Interviewer: The target is the Mug135-like C-terminal domain-containing protein from Phlebopus sp. FC_14: MLFQQQQDQRFINVEARLDNTEARLDNMEAMLDNVEARLVDVTEISYQAFNRGCGDGTRVRYKIIPFRMPDGALALPQQFGLPLLVDVDIIEDLTDEQLNSYLDHYHVGRAGNLLRQTKIARLKGFVGCARRRDVPA

The starting nanobody, numbered sequentially like the target, is: QVQLQESGGGLVEAGGSLRLSCLGSGLTFRIKFIGWFRQAPGKEREFVASITSRTGNTNYADSVKGRFTISRDNAKNTVYLQMSSLKPEDTAVYYCAGFLYFYDQVWGQGTQVTVSS

Backbone model:
């Protein structure tokens, strides 16, 4: 009767407020996605440029370039159990599995038949490393 | 504030199928994407598959592409990993992880998958 009609209206009003709140959250998330995508672009370029000035990375360590996940999100290589690429020695000592994982997550293409040294060179190019490991005299 | 729990692991014969579930609770709208990861004994943790919360875009590791499918049921706050044509090499502890804004992340406790030959 009248009590049931009042309860039904209160339920409808609560649902409308929830729907509006969800729409506002969706808009906020879209704006945050855009900001993070722009931050990822700037961070990648800046760190690559910094690393080109670090030589072999043993005195001034390379900055760690984040992974670009789908929709521009950031992830860090250590979240995937990967060693941090802070110098030339770590890059050259990656296992084949680690090397392939890095190439895939940085979206640096690999054909299934690429030689290891070609894969290393591509990863170095992405990170900003221009050095080979020193060879004894 | 956001929690993830895996389920559905177990023992399965090579060539068999298994479906893992990742149940989210708490403020799950904060998750930008969910990924499945695995770690075999003596190996590093590796990426398996991911799905984005808003667009539903998926990505797969080469080793599982064509055999595994990631999907999402928003009404149940659950992400699934359907695994088919399982190999002994797929034996691992499987983790789901949620990635949030500003480097925040949450991980489940893991579920064991064992593929017998």
């Amino acid at each position: 009767m009248l009590f049931q009609q009042q309860q039904d209206q209160r339920f409808i009003n609560v649902e409308a407020r929830l729907d509006n709140t969800e729409a506002r959250l969706d808009n906020m998330e879209a704006m945050l996605d855009n900001v993070e995508a722009r931050l990822v672009d700037v961070t990648e370029i800046s760190y690559q440029a910094f690393n080109r000035g670090c030589g072999d990375g043993t005195r001034v360590r390379y900055k760690i370039i984040p992974f670009r996940m789908p929709d521009g999100a950031l992830a860090l290589p250590q979240q995937f159990g990967l060693p941090l690429l802070v110098d030339v020695d770590i890059i050259e000592d990656l296992t084949d599995e680690q090397l392939n994982s890095y190439l895939d997550h940085y979206h640096v293409g690999r054909a299934g038949n690429l030689l290891r040294q070609t894969k290393i060179a591509r990863l170095k190019g992405f990170v900003g490393c221009a050095r080979r490991r020193d060879v004894p005299a | 504030q956001v929690q993830l729990q895996e389920s559905g692991g177990g023992l399965v014969e090579a060539g068999g199928s298994l479906r893992l579930s990742c149940l989210g609770s708490g403020l799950t709208f904060r998750i930008k994407f969910i990924g499945w990861f695995r770690q075999a004994p003596g190996k590093e943790r590796e990426f398996v598959a991911s799905i984005t919360s808003r667009t539903g875009n998926t990505n797969y590791a080469d080793s599982v592409k064509g055999r595994f499918t990631i999907s999402r049921d928003n009404a149940k706050n659950t992400v699934y990993l359907q695994m088919s044509s399982l190999k002994p090499e797929d034996t691992a502890v499987y983790y789901c992880a949620g990635f949030l804004y500003f480097y925040d992340q949450v991980w489940g406790q893991g579920t064991q998958v064992t593929v017998s030959s």

Designer: All structures and binding effects here are model predictions, not measurements.

Interviewer: The first step mutates the binder from F to E at position 29 in CDR1 and N to L at 57 in CDR2. Neither has reliable starting contacts. Is binding lost?

Designer: Yes, predicted binding declines. Neither design docks convincingly, so contacts can't explain why. The start remains the template.

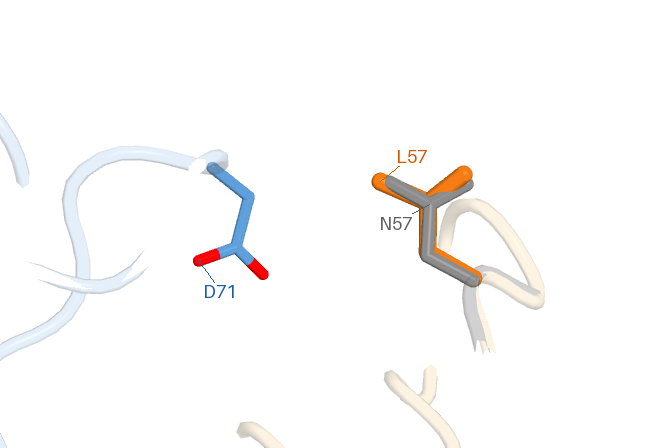
N to L at 57 near target D71, with the old binder overlaid on the new pose (old side chain gray, new orange, target blue). In every panel, a dashed line is a polar contact in that particular model; the discussion ignores those that don't recur across predictions.

Interviewer: Next come S to Y at 50 in CDR2 and Y to L at 103 in CDR3, also without known contacts. Does it bind more or less avidly?

Designer: Far more avidly, the model suggests. A credible pose emerges, with Y50 against target M69, P70 and F80, and L103 against target L74, A75 and L76. Both plausibly bury hydrophobic surface, though their contributions can't be separated. This becomes the template.

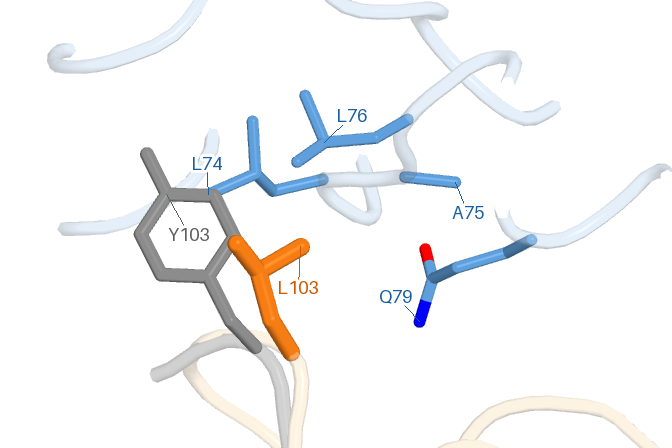
Y to L at 103, with target L74, A75, L76 and Q79.

Interviewer: Take R to Q at 54 and F to L at 99. R54 salt-bridges target D33 and makes a backbone hydrogen bond to D71; F99 rests on target Q79. What happens to binding?

Designer: It's predicted to go down. Q54 only grazes those aspartates, and L99 shifts to target A75. Losing the charge pair may contribute.

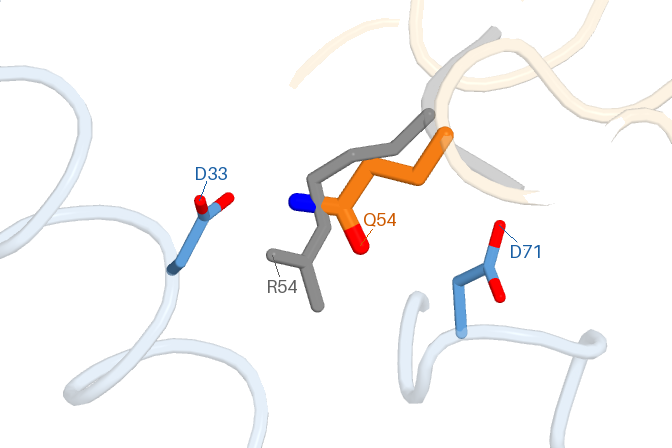
R to Q at 54, with target D33 and D71.

Interviewer: Consider T to L at 55, which hydrogen-bonds to target D71, and L to R at 103, on the target's L74–L76 stretch. Does that favour or disfavour binding?

Designer: It strongly disfavours predicted binding, and the pose becomes unreliable. Leucine lacks the hydroxyl, and arginine brings charge to a greasy patch; either could be responsible.

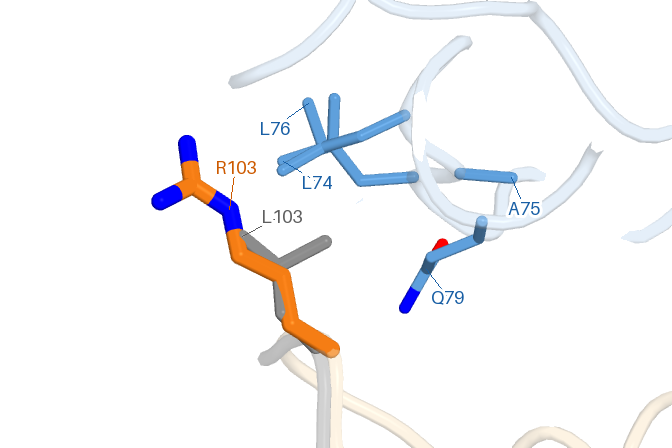
L to R at 103, with target L74, A75, L76 and Q79.

Interviewer: Is the binder improved by F to L at 99, beside target Q79, with L to E at 103, on that same patch?

Designer: It appears not; predicted binding worsens sharply, with no dependable pose. The earlier variant with L99 still docks, so I suspect the cost of burying glutamate.

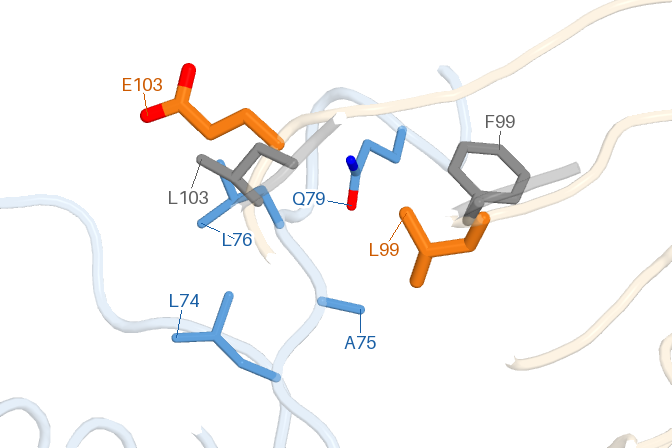
L to E at 103 and F to L at 99, with target L74, A75, L76 and Q79.

Interviewer: Now K to N at 32 in CDR1 and Y to L at 50. K32 salt-bridges target D33 and E36; Y50 covers target M69, P70 and F80. Is binding lost?

Designer: Yes, computed binding declines steeply and the docking is uncertain. Removing both a positive charge and a broad ring probably weakens two anchors.

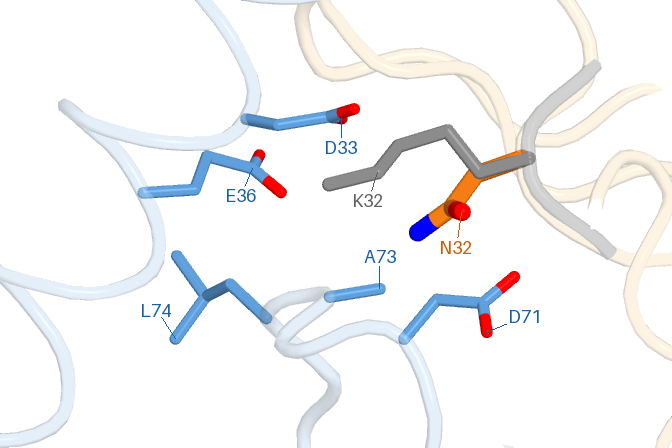
K to N at 32, overlaid on the earlier pose, with target D33, E36, D71, A73 and L74.

Interviewer: Try Y to S at 50, N to K at 57 and F to Y at 99. The first two touch target P70, the third Q79. More or less avid?

Designer: Much less, by prediction, with no trustworthy pose. Serine can't cover what tyrosine does, but three mutations share the blame.

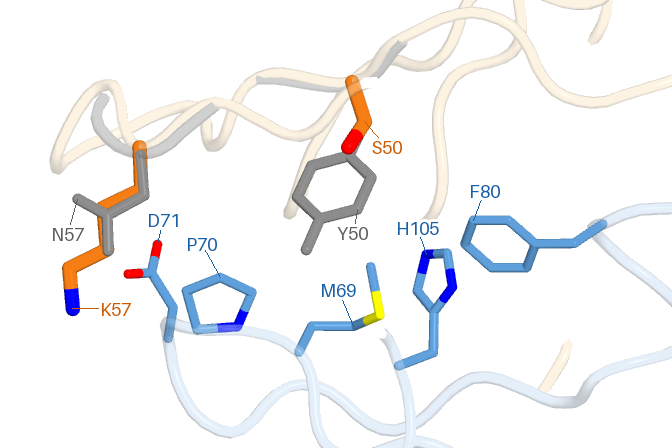
Y to S at 50 and N to K at 57, overlaid on the earlier pose, with target M69, P70, D71, F80 and H105.

Interviewer: What happens with N to Q at 59 and L to M at 100, which only brush target H105 and E36, respectively?

Designer: Predicted binding stays about put. Q59 finds no lasting partner and M100 still skims E36, so both look peripheral. The template is unchanged.

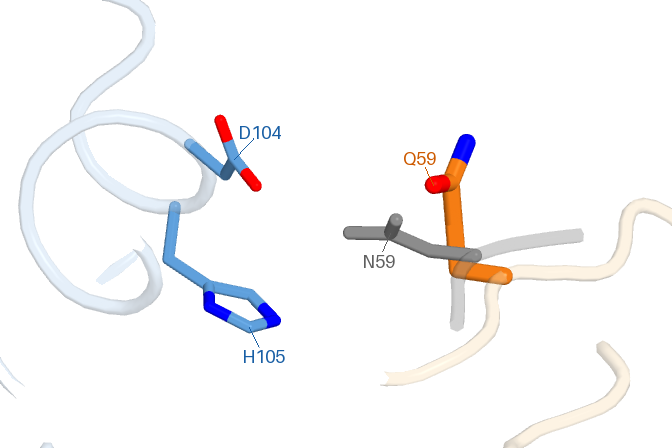
N to Q at 59, with target D104 and H105.

Interviewer: Comment on F to L at 33 and F to M at 102. F33 contacts target M69, A73 and F80; F102 lies along the target helix at L32, V35, E36 and L39.

Designer: They neither favour nor disfavour modelled binding appreciably. L33 keeps only M69, while M102 keeps E36, including a backbone hydrogen bond. Neither ring seems essential, but the mutations aren't retained.

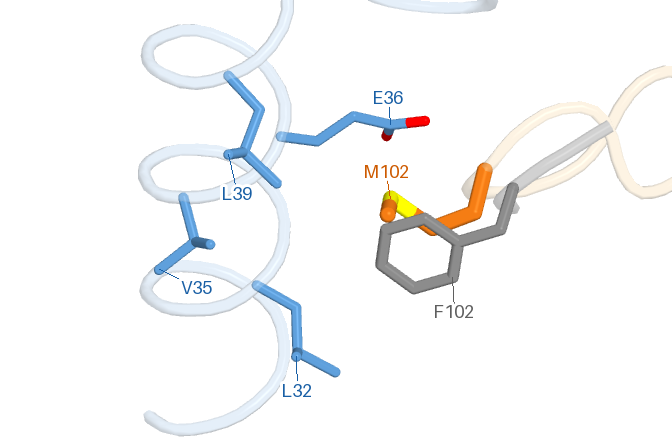
F to M at 102, with target L32, V35, E36 and L39.

Interviewer: Is the binder improved by F to S at 99 and L to G at 100, which respectively touch target Q79 and graze E36?

Designer: It appears not; the prediction hardly changes, so the template stays. S99 hydrogen-bonds to the backbone of target L74, and the binder's Q105 takes over packing on Q79, perhaps compensating.

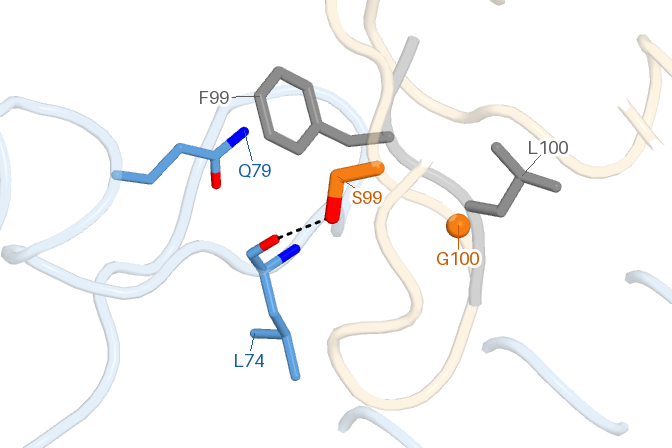
F to S at 99 and L to G at 100, with target L74 and Q79.

Interviewer: Is binding lost with F to R at 29, barely reaching target L25 and E29, and Y to R at 50, on target M69, P70 and F80?

Designer: Yes, predicted binding falls heavily, leaving no credible pose. Arginine likely suits that nonpolar surface poorly, though position 29 may matter too.

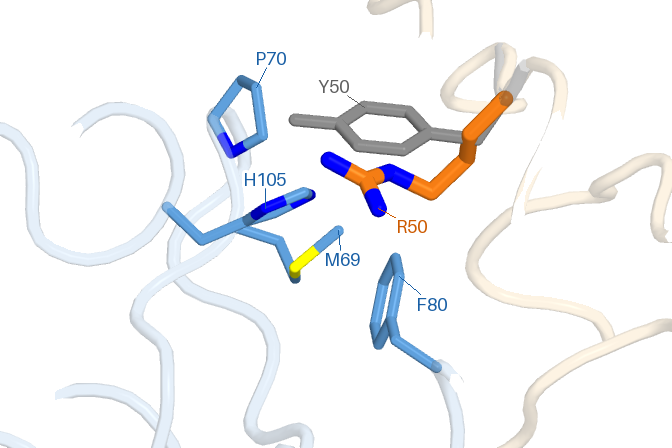
Y to R at 50, overlaid on the earlier pose, with target M69, P70, F80 and H105.

Interviewer: Take T to Y at 52 and L to M at 103. T52 touches target P70 and hydrogen-bonds to D71; L103 sits on target L74–L76. More or less avid?

Designer: Far less, the model says. M103 keeps its partners, but Y52 loses the hydrogen bond, and the binder's Y50 and R54 lose contacts with target P70 and D71. The large ring may crowd this turn.

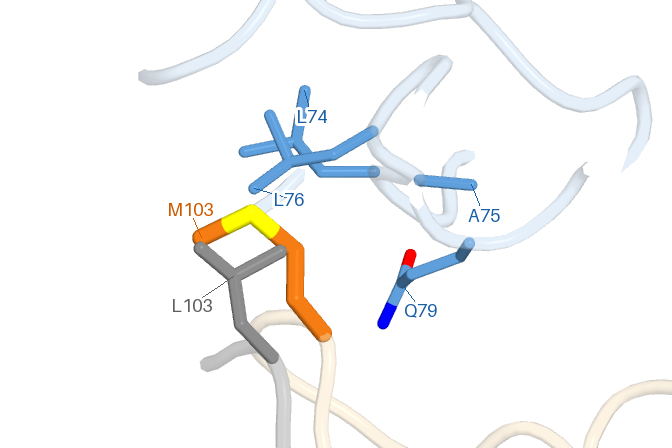
L to M at 103, with target L74, A75, L76 and Q79.

Interviewer: What happens with F to L at 33, on target M69, A73 and F80, plus Y to R at 101, which lies against the target helix from E29 to E36?

Designer: Predicted binding goes up, making this the template. L33 holds M69 and A73, while R101 salt-bridges target E29 and D33, although R54 loses its own bridge. Matching the acidic helix is the likely gain, since L33 also appears in an earlier neutral pair.

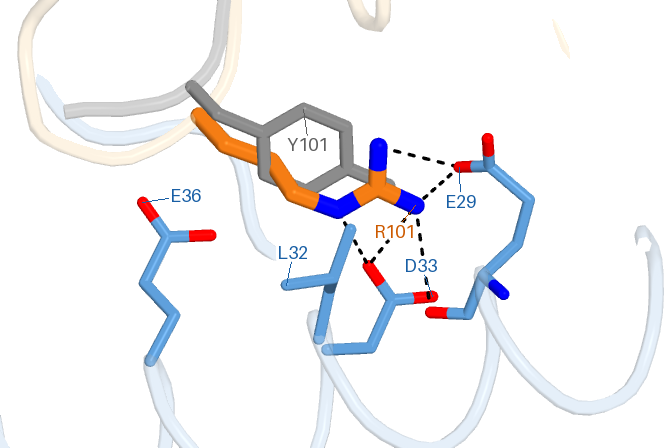
Y to R at 101, with target E29, L32, D33 and E36.

Interviewer: Comment on L to E at 33, touching target M69 and A73, with Y to F at 50, touching M69 and P70.

Designer: It greatly disfavours computed binding. F50 keeps both contacts. E33 gains hydrogen bonds to the target backbone but sits near target D71, which loses bonds to the binder's T52 and T55. Charge repulsion is plausible, though the missing tyrosine hydroxyl could contribute.

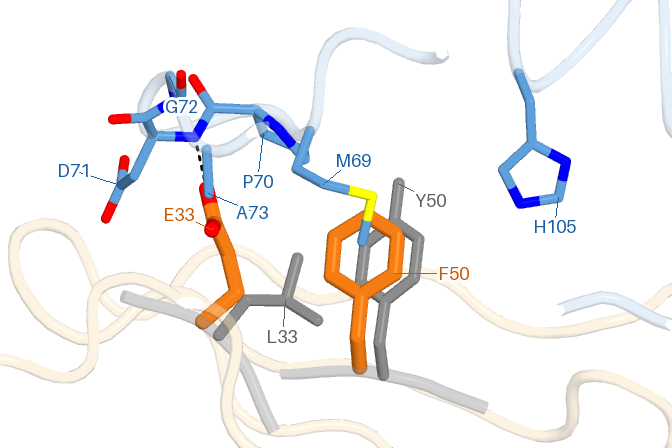
L to E at 33 and Y to F at 50, with target M69, P70, D71, G72, A73 and H105.

Interviewer: Is the binder improved by T to G at 52, T to S at 55 and Q to S at 105? Both threonines hydrogen-bond to target D71, and the glutamine to Q79.

Designer: It appears so in the model, and this becomes the template. G52 hardly touches the target, but both serines keep their hydrogen bonds. Y50 regains target F80 and hydrogen-bonds to H105. Together, the smaller residues may allow closer seating.

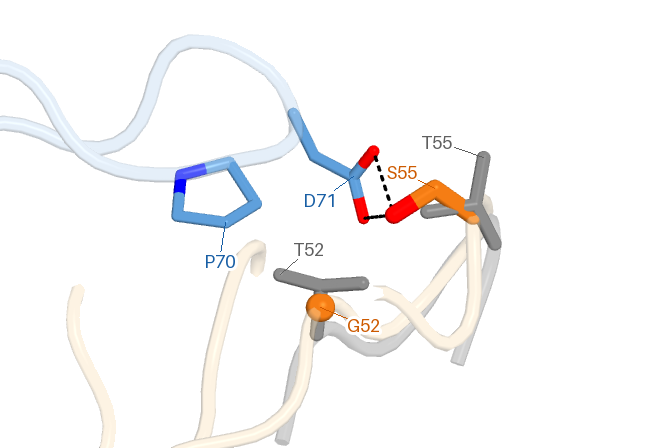
T to S at 55 and T to G at 52, with target P70 and D71.

Interviewer: Is binding lost with Y to S at 50, on target M69, P70, F80 and H105, and R to K at 54, whose backbone bonds to D71?

Designer: Yes, predicted binding declines. K54 keeps that bond and salt-bridges target E29, but S50 makes no stable contact, which probably outweighs the gain.

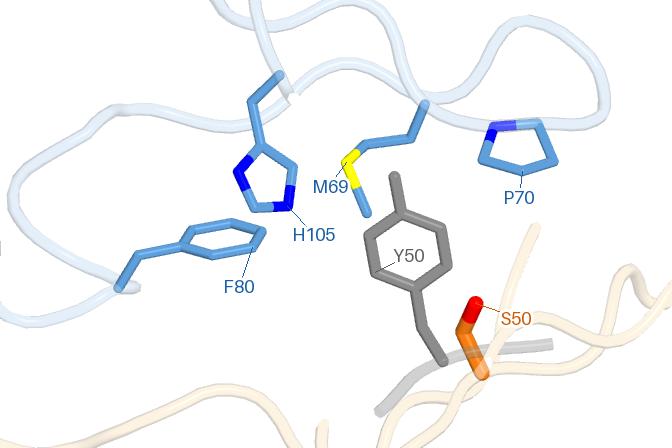
Y to S at 50, with target M69, P70, F80 and H105.

Interviewer: Which design is best overall?

Designer: The template carrying L33, Y50, G52, S55, R101, L103 and S105, with a confident pose and far better predicted binding than the start: QVQLQESGGGLVEAGGSLRLSCLGSGLTFRIKLIGWFRQAPGKEREFVAYIGSRSGNTNYADSVKGRFTISRDNAKNTVYLQMSSLKPEDTAVYYCAGFLRFLDSVWGQGTQVTVSS

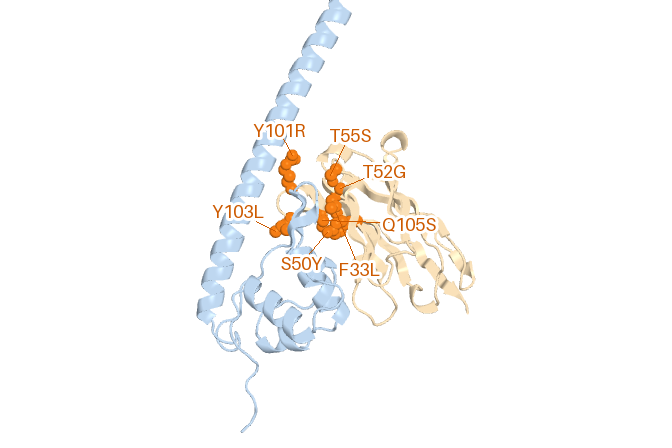
The final complex, target pale blue and binder pale orange, with side chains that differ from the start as orange spheres.

Interviewer: What does this target want from a binder?

Designer: The predictions favour tyrosine at binder position 50 over target M69, P70 and F80, leucine at 103 on target L74–L76, and a nonpolar residue at 33. They favour positive side chains at 32 and 101 facing the target's acidic E29, D33 and E36. Near target D71, they prefer small residues at 52 and 55, with a hydroxyl at 55. Binder positions 59, 100 and 102 look tolerant. Although these lessons come from combined mutations, they argue against charge at 50 or 103, shrinking 50, bulk at 52 and an acid at 33.